The target is a DUF5071 domain-containing protein from Hyphomicrobiales.

Target sequence: MIDVKGLIPRDKHDLDAVTTIQEAGYPAIAPILDELMEWTADGNWPVAHPLARFLSTLGRPIIEPVLRVLRGDDPTFKYFCLVTIVSALPVDVLKALESDLRRLAVNPSRWDKAEGVHEEAEAALLRLRS

Starting nanobody, numbered sequentially along the chain: EVQVVESGGGLVQPGGSLRLSCAASGFTFSAEDVAIAWYRQAPGNQHERVAIIAGLGYTYYPDSVKGRFTISRDNAKNTGYLQMNSLKSEDTAVYYCARRVSLGLGTPPEYYWGQGTQVTVSS

Folding the sequences together gives this model.
């Protein structure tokens, strides 16, 4: 029986939820990965940084949640996803994001460009080439 | 009600330094709920964010300024700062300070902008 929805942070200050999520680990939290990603959308939220650090350790399971952010239309979320999660991914996991990173670097929307999404995508691509 | 005022702009030679200040008043949010960001806009270009500091002190910079610009804040004075070193001609722009308040999921972020301060890097 699933009870993992109770682990989703209740507000931006719910650091106890982050600790419980870390203790539960993957795959237990797999059903709520997208909800957990959403709580990393703003680097000013106290839960965002520790949660992003945890999510960046999951390996391949984090690929699809990250792709849903990078393919979405929230430039601030894309920026924080790139700087707090994608930046910490191992190169073999990062390779799965390459085509979307190229799109963001080469063809950013106006708002992606204003938030610096294209530059962070370029930085990630450089890690694939180094 | 809410006021955001930039200062510290001016004319400087390439390789020089400037320190911008961003004073705010009229906020009812605690300092940890407010991020401070600096944007710039050169003539004919769209604006871009060059620094942000979260209420808990985390900082983020695009690669174009990383290592040259440093954002900081003094919460007792309700003031943010942008230290700009090793300035280049491409840093010439109007610099705007913004206070970004985001209360959580389901609530759009609110931005409070200053009027801007001109930075000109020219020999």
């Amino acid at each position: 029986m699933i009870d993992v929805k109770g682990l989703i942070p209740r507000d931006k200050h719910d650091l106890d939820a982050v600790t419980t999520i870390q203790e539960a680990g993957y795959p237990a939290i797999a059903p709520i990965l997208d909800e957990l990603m959403e709580w990393t959308a703003d680097g000013n939220w106290p839960v965002a940084h520790p949660l992003a650090r945890f999510l960046s350790t999951l390996g391949r399971p984090i690929i699809e949640p990250v792709l849903r952010v990078l393919r979405g239309d929230d430039p601030t979320f894309k920026y924080f996803c790139l700087v707090t999660i994608v930046s910490a991914l191992p190169v073999d996991v990062l390779k799965a994001l390459e085509s979307d990173l190229r799109r963001l670097a080469v063809n950013p929307s106006r708002w992606d460009k204003a938030e610096g999404v294209h530059e962070e995508a370029e930085a990630a691509l450089l890690r694939l080439r180094s | 009600e809410v006021q955001v005022v930039e200062s510290g702009g001016g004319l400087v030679q390439p390789g020089g330094s400037l320190r911008l200040s961003c004073a705010a008043s009229g906020f009812t949010f605690s300092a940890e709920d407010v991020a401070i960001a600096w944007y710039r806009q050169a003539p004919g270009n769209q604006h871009e964010r060059v620094a942000i500091i979260a209420g808990l002190g985390y900082t983020y910079y695009p690669d174009s300024v990383k290592g040259r610009f440093t954002i900081s804040r003094d919460n007792a004075k309700n003031t943010g700062y942008l230290q700009m070193n090793s300035l280049k001609s491409e840093d010439t722009a109007v610099y705007y300070c913004a206070r970004r308040v985001s209360l959580g999921l389901g609530t759009p972020p609110e931005y409070y902008w200053g009027q801007g301060t001109q930075v000109t890097v020219s020999s």

The structures described here are predictions, and every judgement of binding is computed from them rather than measured.

Once Y61I is made in the starting nanobody, the predicted interaction with the target is strengthened. The CDR2 tyrosine only grazes target Y79 and E120, and isoleucine keeps just the light touch on Y79, so local contacts do not explain the gain. Farther away, binder S102 trades its hydrogen bonds to target W45 for one to N44, while the backbone of binder L103 bonds to W45. Y61I is carried forward as the baseline, the best design so far, on which variants are built and against which they are judged.

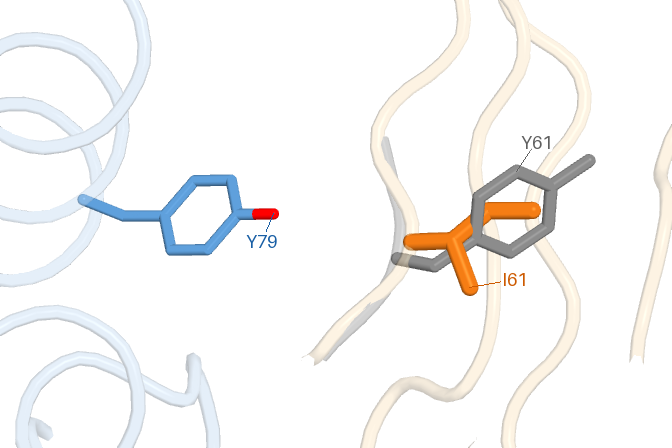
Y61I beside target Y79, with the old side chain in gray, the new one in orange and the target residue in blue. Dashes in these pictures mark polar contacts in a single prediction; some don't hold up in repeat predictions, and the text doesn't count them.

Carrying E32D/I61Y, the binder is expected to attach less firmly than the baseline. In CDR1, E32 rests against target H13, hydrogen-bonds to it and makes a backbone bond to target N44. The shorter aspartate keeps the charge but only brushes these residues and target K12. Its reach may be insufficient, although I61Y undoes the previous gain and could account for the decline by itself.

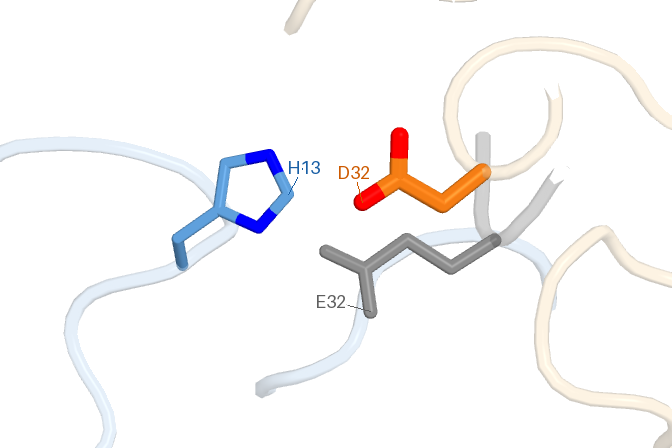
E32D beside target H13.

With A35T, modelled binding comes out far weaker than for the baseline. Binder A35, in CDR1, sits against target N44, and the threonine variant yields no reliable bound arrangement. Threonine branches right beside the backbone and carries a hydroxyl, and either feature may be hard to accommodate here.

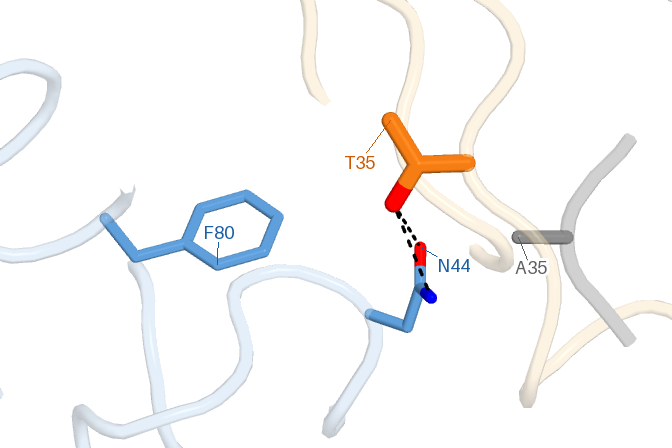
A35T with target N44 and F80.

When S102E/L105N is introduced, the predicted complex is much weaker. In the baseline CDR3, S102 hydrogen-bonds to target D42 and N44 and makes a backbone bond to K12, while L105 lies against target E38, W39 and W45. The variant cannot be placed with confidence. Glutamate would bring negative charge near D42, and asparagine would put a polar amide against two tryptophans, so either change could be responsible.

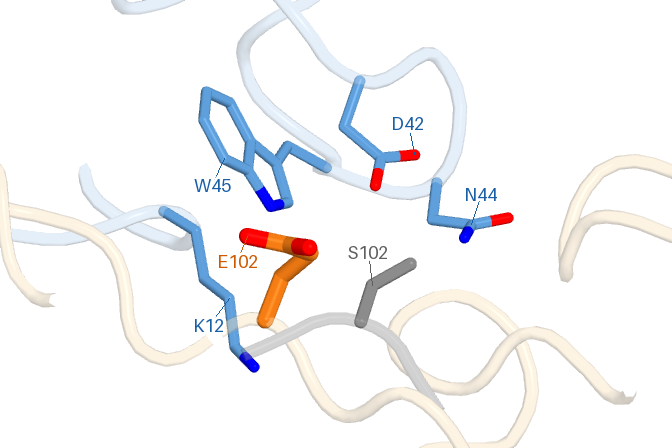
S102E among target K12, D42, N44 and W45.

The D33Q/G104I variant is predicted to bind the target far worse, and its bound geometry is uncertain. Binder D33 forms a salt bridge with target K12, which neutral glutamine cannot reproduce, and a backbone hydrogen bond to target N44. Binder G104 just meets target W45, where isoleucine adds bulk and restricts the loop. This pairing does not separate the two effects.

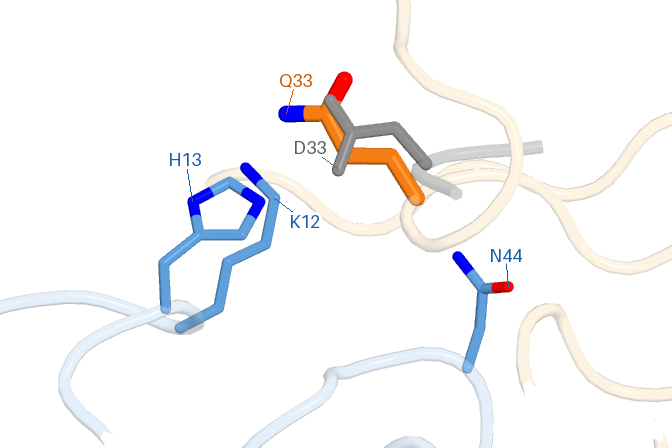
D33Q with target K12, H13 and N44.

For A35T/Y60R, the computed result is a large regression from the baseline. Binder Y60, in CDR2, covers target Y79, F80 and V83 and hydrogen-bonds to the backbone of target G43. Arginine would set a charge on this largely nonpolar patch, and no dependable complex emerges. However, A35T, next to target N44, is already very damaging alone, so little can be concluded about the arginine.

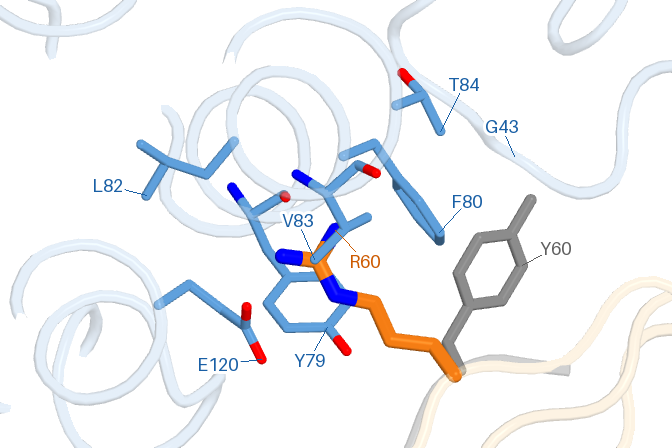
Y60R, with the variant laid onto the baseline pose, among target G43, Y79, F80, L82, V83, T84 and E120.

Once A54F/L105S is made, the modelled interaction is severely undermined. Binder A54, in CDR2, touches target N44, whereas phenylalanine reaches G43 and F80 instead. Serine at binder position 105 gives up the leucine's packing against target E38, W39 and W45, retaining only a faint contact with W45. The binder also shifts, losing hydrogen bonds to target R110 and W45. Loss of nonpolar cover on the tryptophans is a plausible cause, though the rigid new ring may contribute.

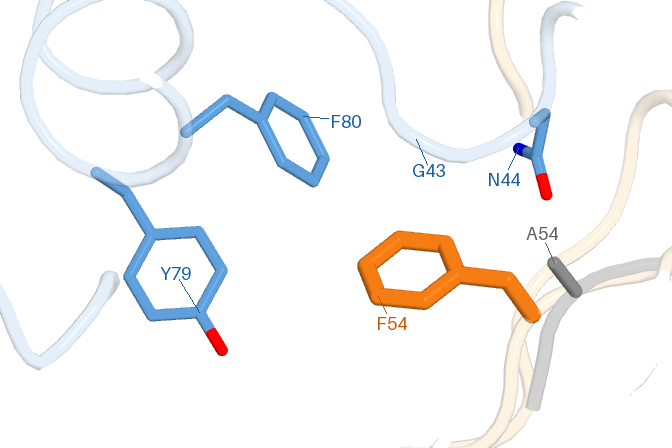
A54F with target G43, N44, Y79 and F80.

Carrying L56V/L105R, the binder is predicted to attach far less firmly, with no well-defined position on the target. Binder L56 leans on target P46, which the shorter valine may reach less well. Arginine at binder position 105 might in principle pair with target E38, but it also replaces a compact hydrophobic group beside W39 and W45 with a long, charged one. The share of each change is unknown.

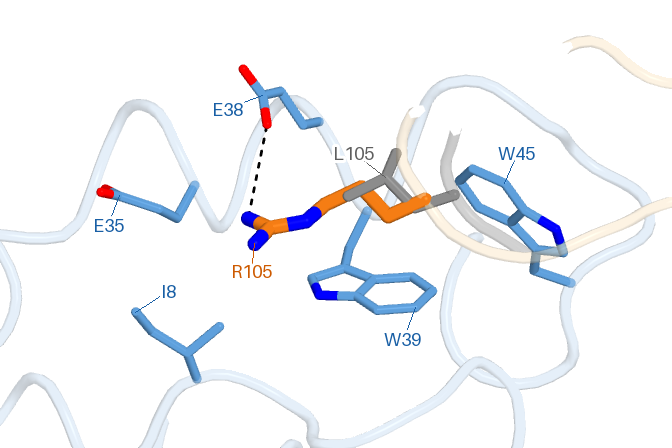
L105R among target I8, E35, E38, W39 and W45.

With A35P/A54L, predicted binding comes out far stronger than for the baseline. Both binder alanines contact target N44. Proline preserves that contact, and leucine keeps it while extending to target G43 and F80. Elsewhere, hydrogen bonds appear from binder D63 to target E119 and from binder S102 to target W45, while binder E32 leaves target H13 and binder D33 loses its backbone bond to N44. Leucine probably fills spare room and proline may steady CDR1, but neither can be credited alone. Both join Y61I in the new baseline.

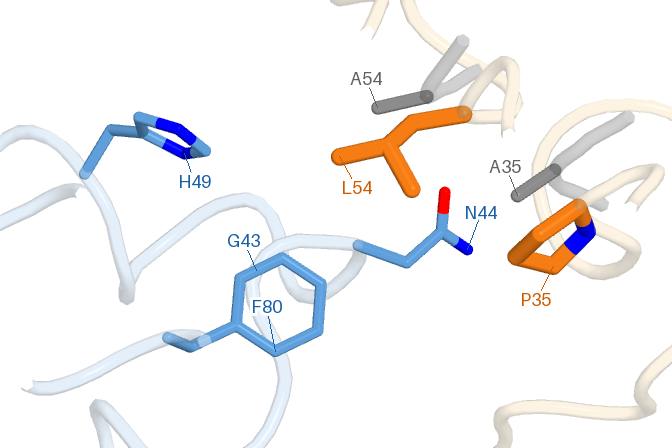
A54L and A35P with target G43, N44, H49 and F80.

When Y60W is introduced, the computed complex is much weaker. In the new baseline, binder Y60 hydrogen-bonds to target H49 while still covering Y79, F80 and V83. Tryptophan gives no trustworthy placement. Aromatic character is apparently not enough, perhaps because the indole is wider and holds its polar group in a different position.

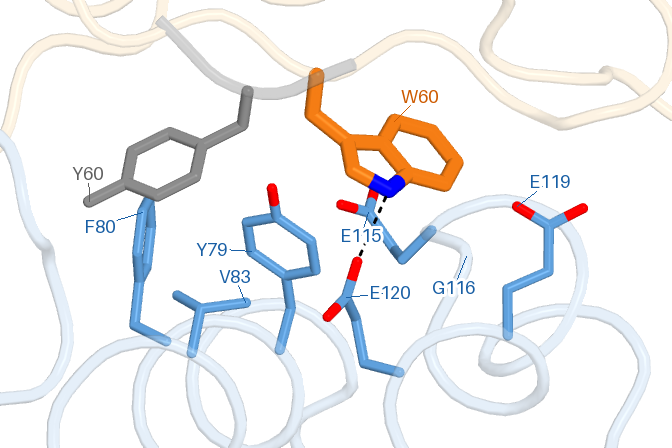
Y60W among target Y79, F80, V83, E115, G116, E119 and E120.

The G55A/Y60E variant is expected to bind the target far worse, and the model settles on no clear binding mode. Binder G55 makes a backbone hydrogen bond to target N44 that an added methyl could disturb. Glutamate at binder position 60 removes the ring from target Y79, F80 and V83 and offers a carboxylate, which is costly to bury. Either change might suffice.

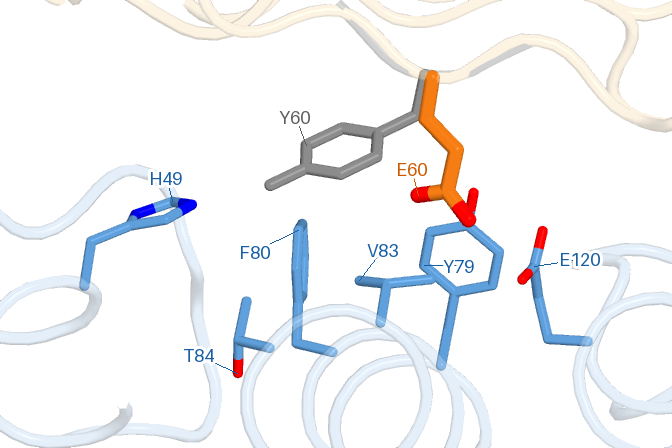
Y60E, with the variant laid onto the baseline pose, among target H49, Y79, F80, V83, T84 and E120.

For R100W, the prediction is a regression from the baseline. Binder R100, in CDR3, forms a salt bridge with target D42. Tryptophan still hydrogen-bonds to that aspartate but supplies no opposite charge. Binder S102 also loses its bond to D42, and binder E48 comes close to the like-charged target E119. The result suggests that D42 is better served by a cation than by a bulky neutral donor.

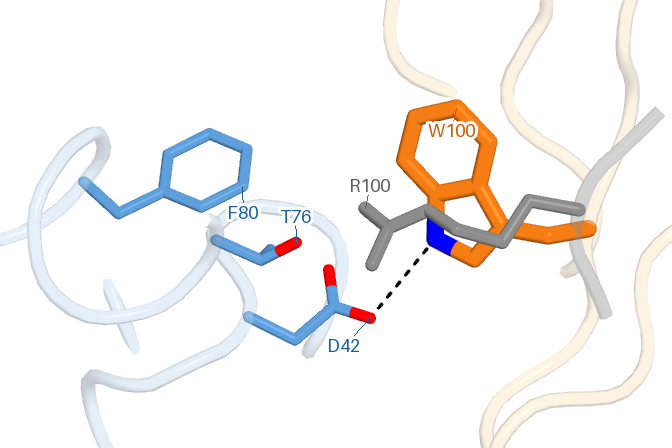
R100W with target D42, T76 and F80.

Once L103P is made, the modelled interaction is preserved at about the baseline level. Leucine and proline alike only skim target K12 and W45. Binder D33 regains its backbone bond to target N44 and binder S102 settles against W45, with no clear net benefit. The leucine side chain therefore seems to contribute little, but the change offers no advantage and is not carried forward.

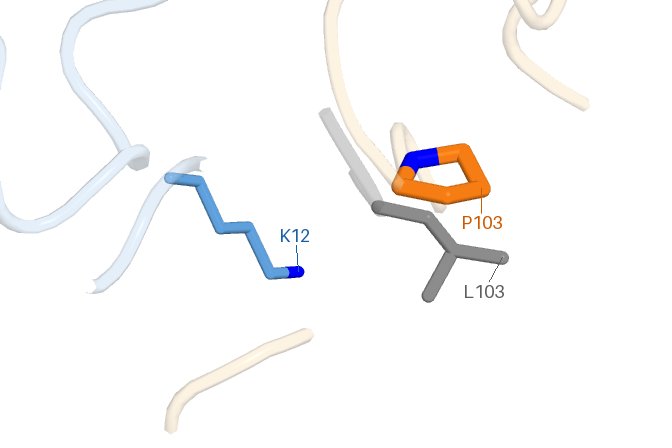
L103P beside target K12.

Carrying D33T/L105Y, the binder is predicted to attach much less firmly, and no convincing complex forms in the model. Threonine cannot maintain the salt bridge from binder D33 to target K12. Tyrosine is longer, flatter and more polar than binder L105 and may fit poorly against target E38, W39 and W45. Neither explanation is isolated here.

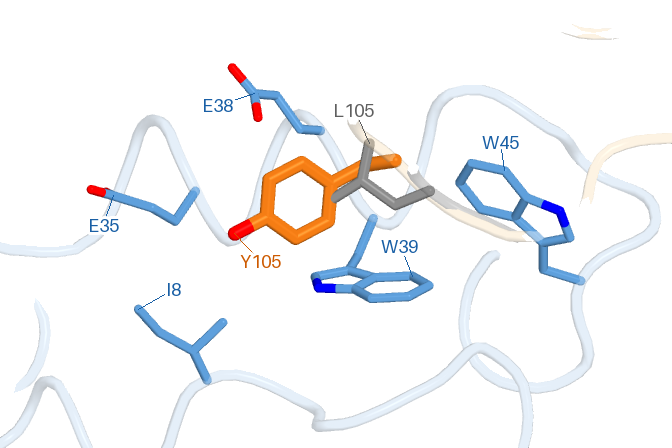
L105Y among target I8, E35, E38, W39 and W45.

With Y58I/Y60G, computed binding comes out far weaker than for the baseline. Binder Y58 rests on target H49, which isoleucine scarcely reaches. Glycine at binder position 60 has no lasting contact, giving up both the hydrogen bond to H49 and the cover over target Y79, F80 and V83. A new contact between binder R100 and target T76 evidently does not make up for removing both rings.

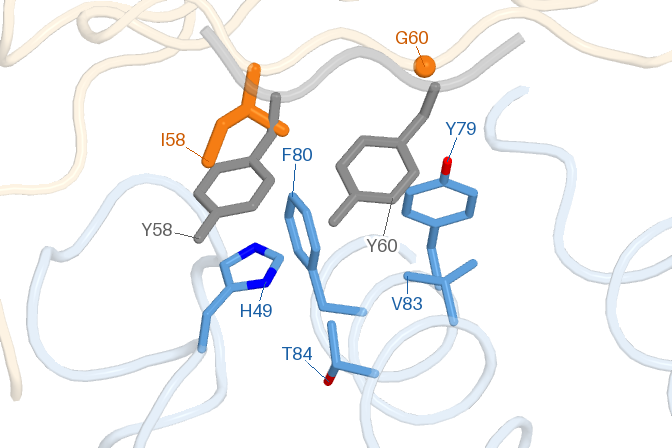
Y60G and Y58I with target H49, Y79, F80, V83 and T84.

When G104I is introduced alone, the predicted complex is much weaker. Binder G104 lightly touches target K12, W39 and W45, yet the larger isoleucine finds no consistent partner. The hydrogen bonds from binder S102 to target W45 and from binder D63 to target E119 disappear. Glycine may matter for the loop shape it permits, and its loss could also explain the earlier D33Q/G104I result.

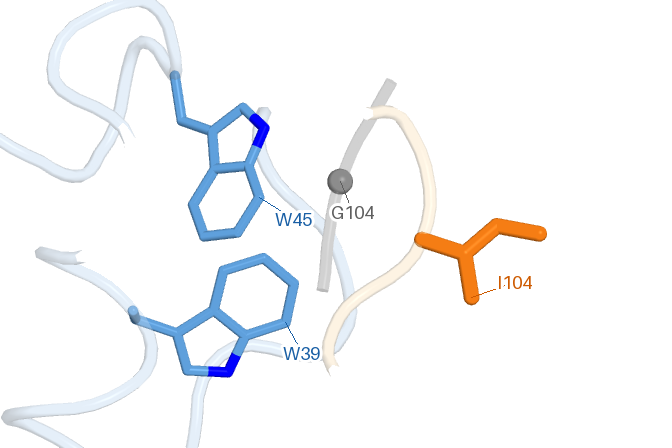
G104I with target W39 and W45.

The G104V variant is expected to bind the target far worse than the baseline. Valine likewise loses the glycine's light contacts, along with the bond from binder S102 to target W45 and the packing of binder Y39 on target E115. Being smaller than isoleucine does not rescue it, consistent with a turn that cannot accept branching close to the backbone.

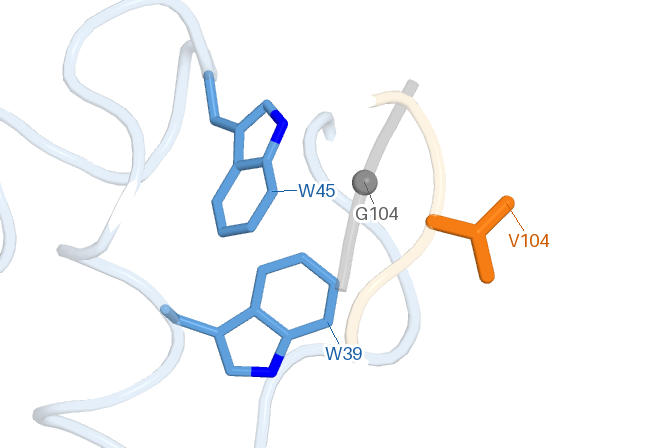
G104V with target W39 and W45.

For Y60V, the computed outcome is a large regression, with no reliable bound structure. Valine is hydrophobic, but it is probably too short to span target Y79, F80 and V83, and its side chain cannot hydrogen-bond to target H49. Together with Y60W, this points to a need for tyrosine's particular shape, and perhaps its hydroxyl.

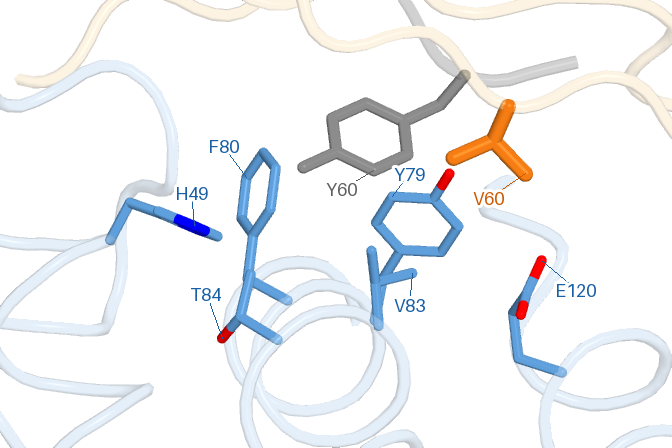
Y60V among target H49, Y79, F80, V83, T84 and E120.

The best design overall is A35P/A54L/Y61I, which has a confidently modelled interface and is predicted to bind far better than the starting nanobody.

Final sequence: EVQVVESGGGLVQPGGSLRLSCAASGFTFSAEDVPIAWYRQAPGNQHERVAIILGLGYTYIPDSVKGRFTISRDNAKNTGYLQMNSLKSEDTAVYYCARRVSLGLGTPPEYYWGQGTQVTVSS

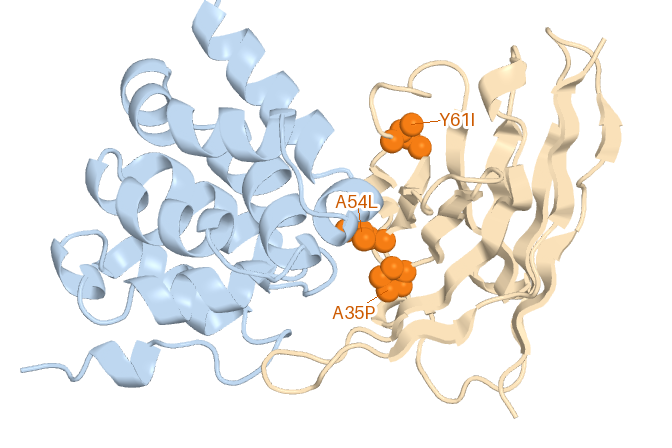
The whole final complex, with the target in pale blue, the binder in pale orange and the side chains changed by A35P/A54L/Y61I as orange spheres.

Against this target, the predictions favor closely fitted nonpolar side chains around a polar core. In the binder, that means tyrosine at 60 over target Y79, F80 and V83, and proline at 35 together with leucine at 54 around target N44, the leucine reaching F80. Isoleucine is preferred to tyrosine at binder position 61, for reasons the contacts leave unclear. Binder L105 on target W39 and W45, binder Y58 on target H49 and binder L56 on target P46 also appear worth keeping, although each is altered only alongside another change.

The favored polar contacts are a positive R100 and a small, hydrogen-bonding S102 from the binder facing target D42, an acidic binder D33 facing target K12, and backbone bonds from binder E32 and G55 to target N44. Framework residues Y39, Q46, H47 and R49 add contacts, untested by any change, along the target helix spanning R110 to E115.

The predictions argue most directly against threonine at binder position 35, tryptophan or valine at 60, tryptophan at 100, and branched side chains in place of glycine at 104. Light contact is no guarantee that a position is free to vary: binder position 103 accepts proline, while its neighbor G104 is best left as it is.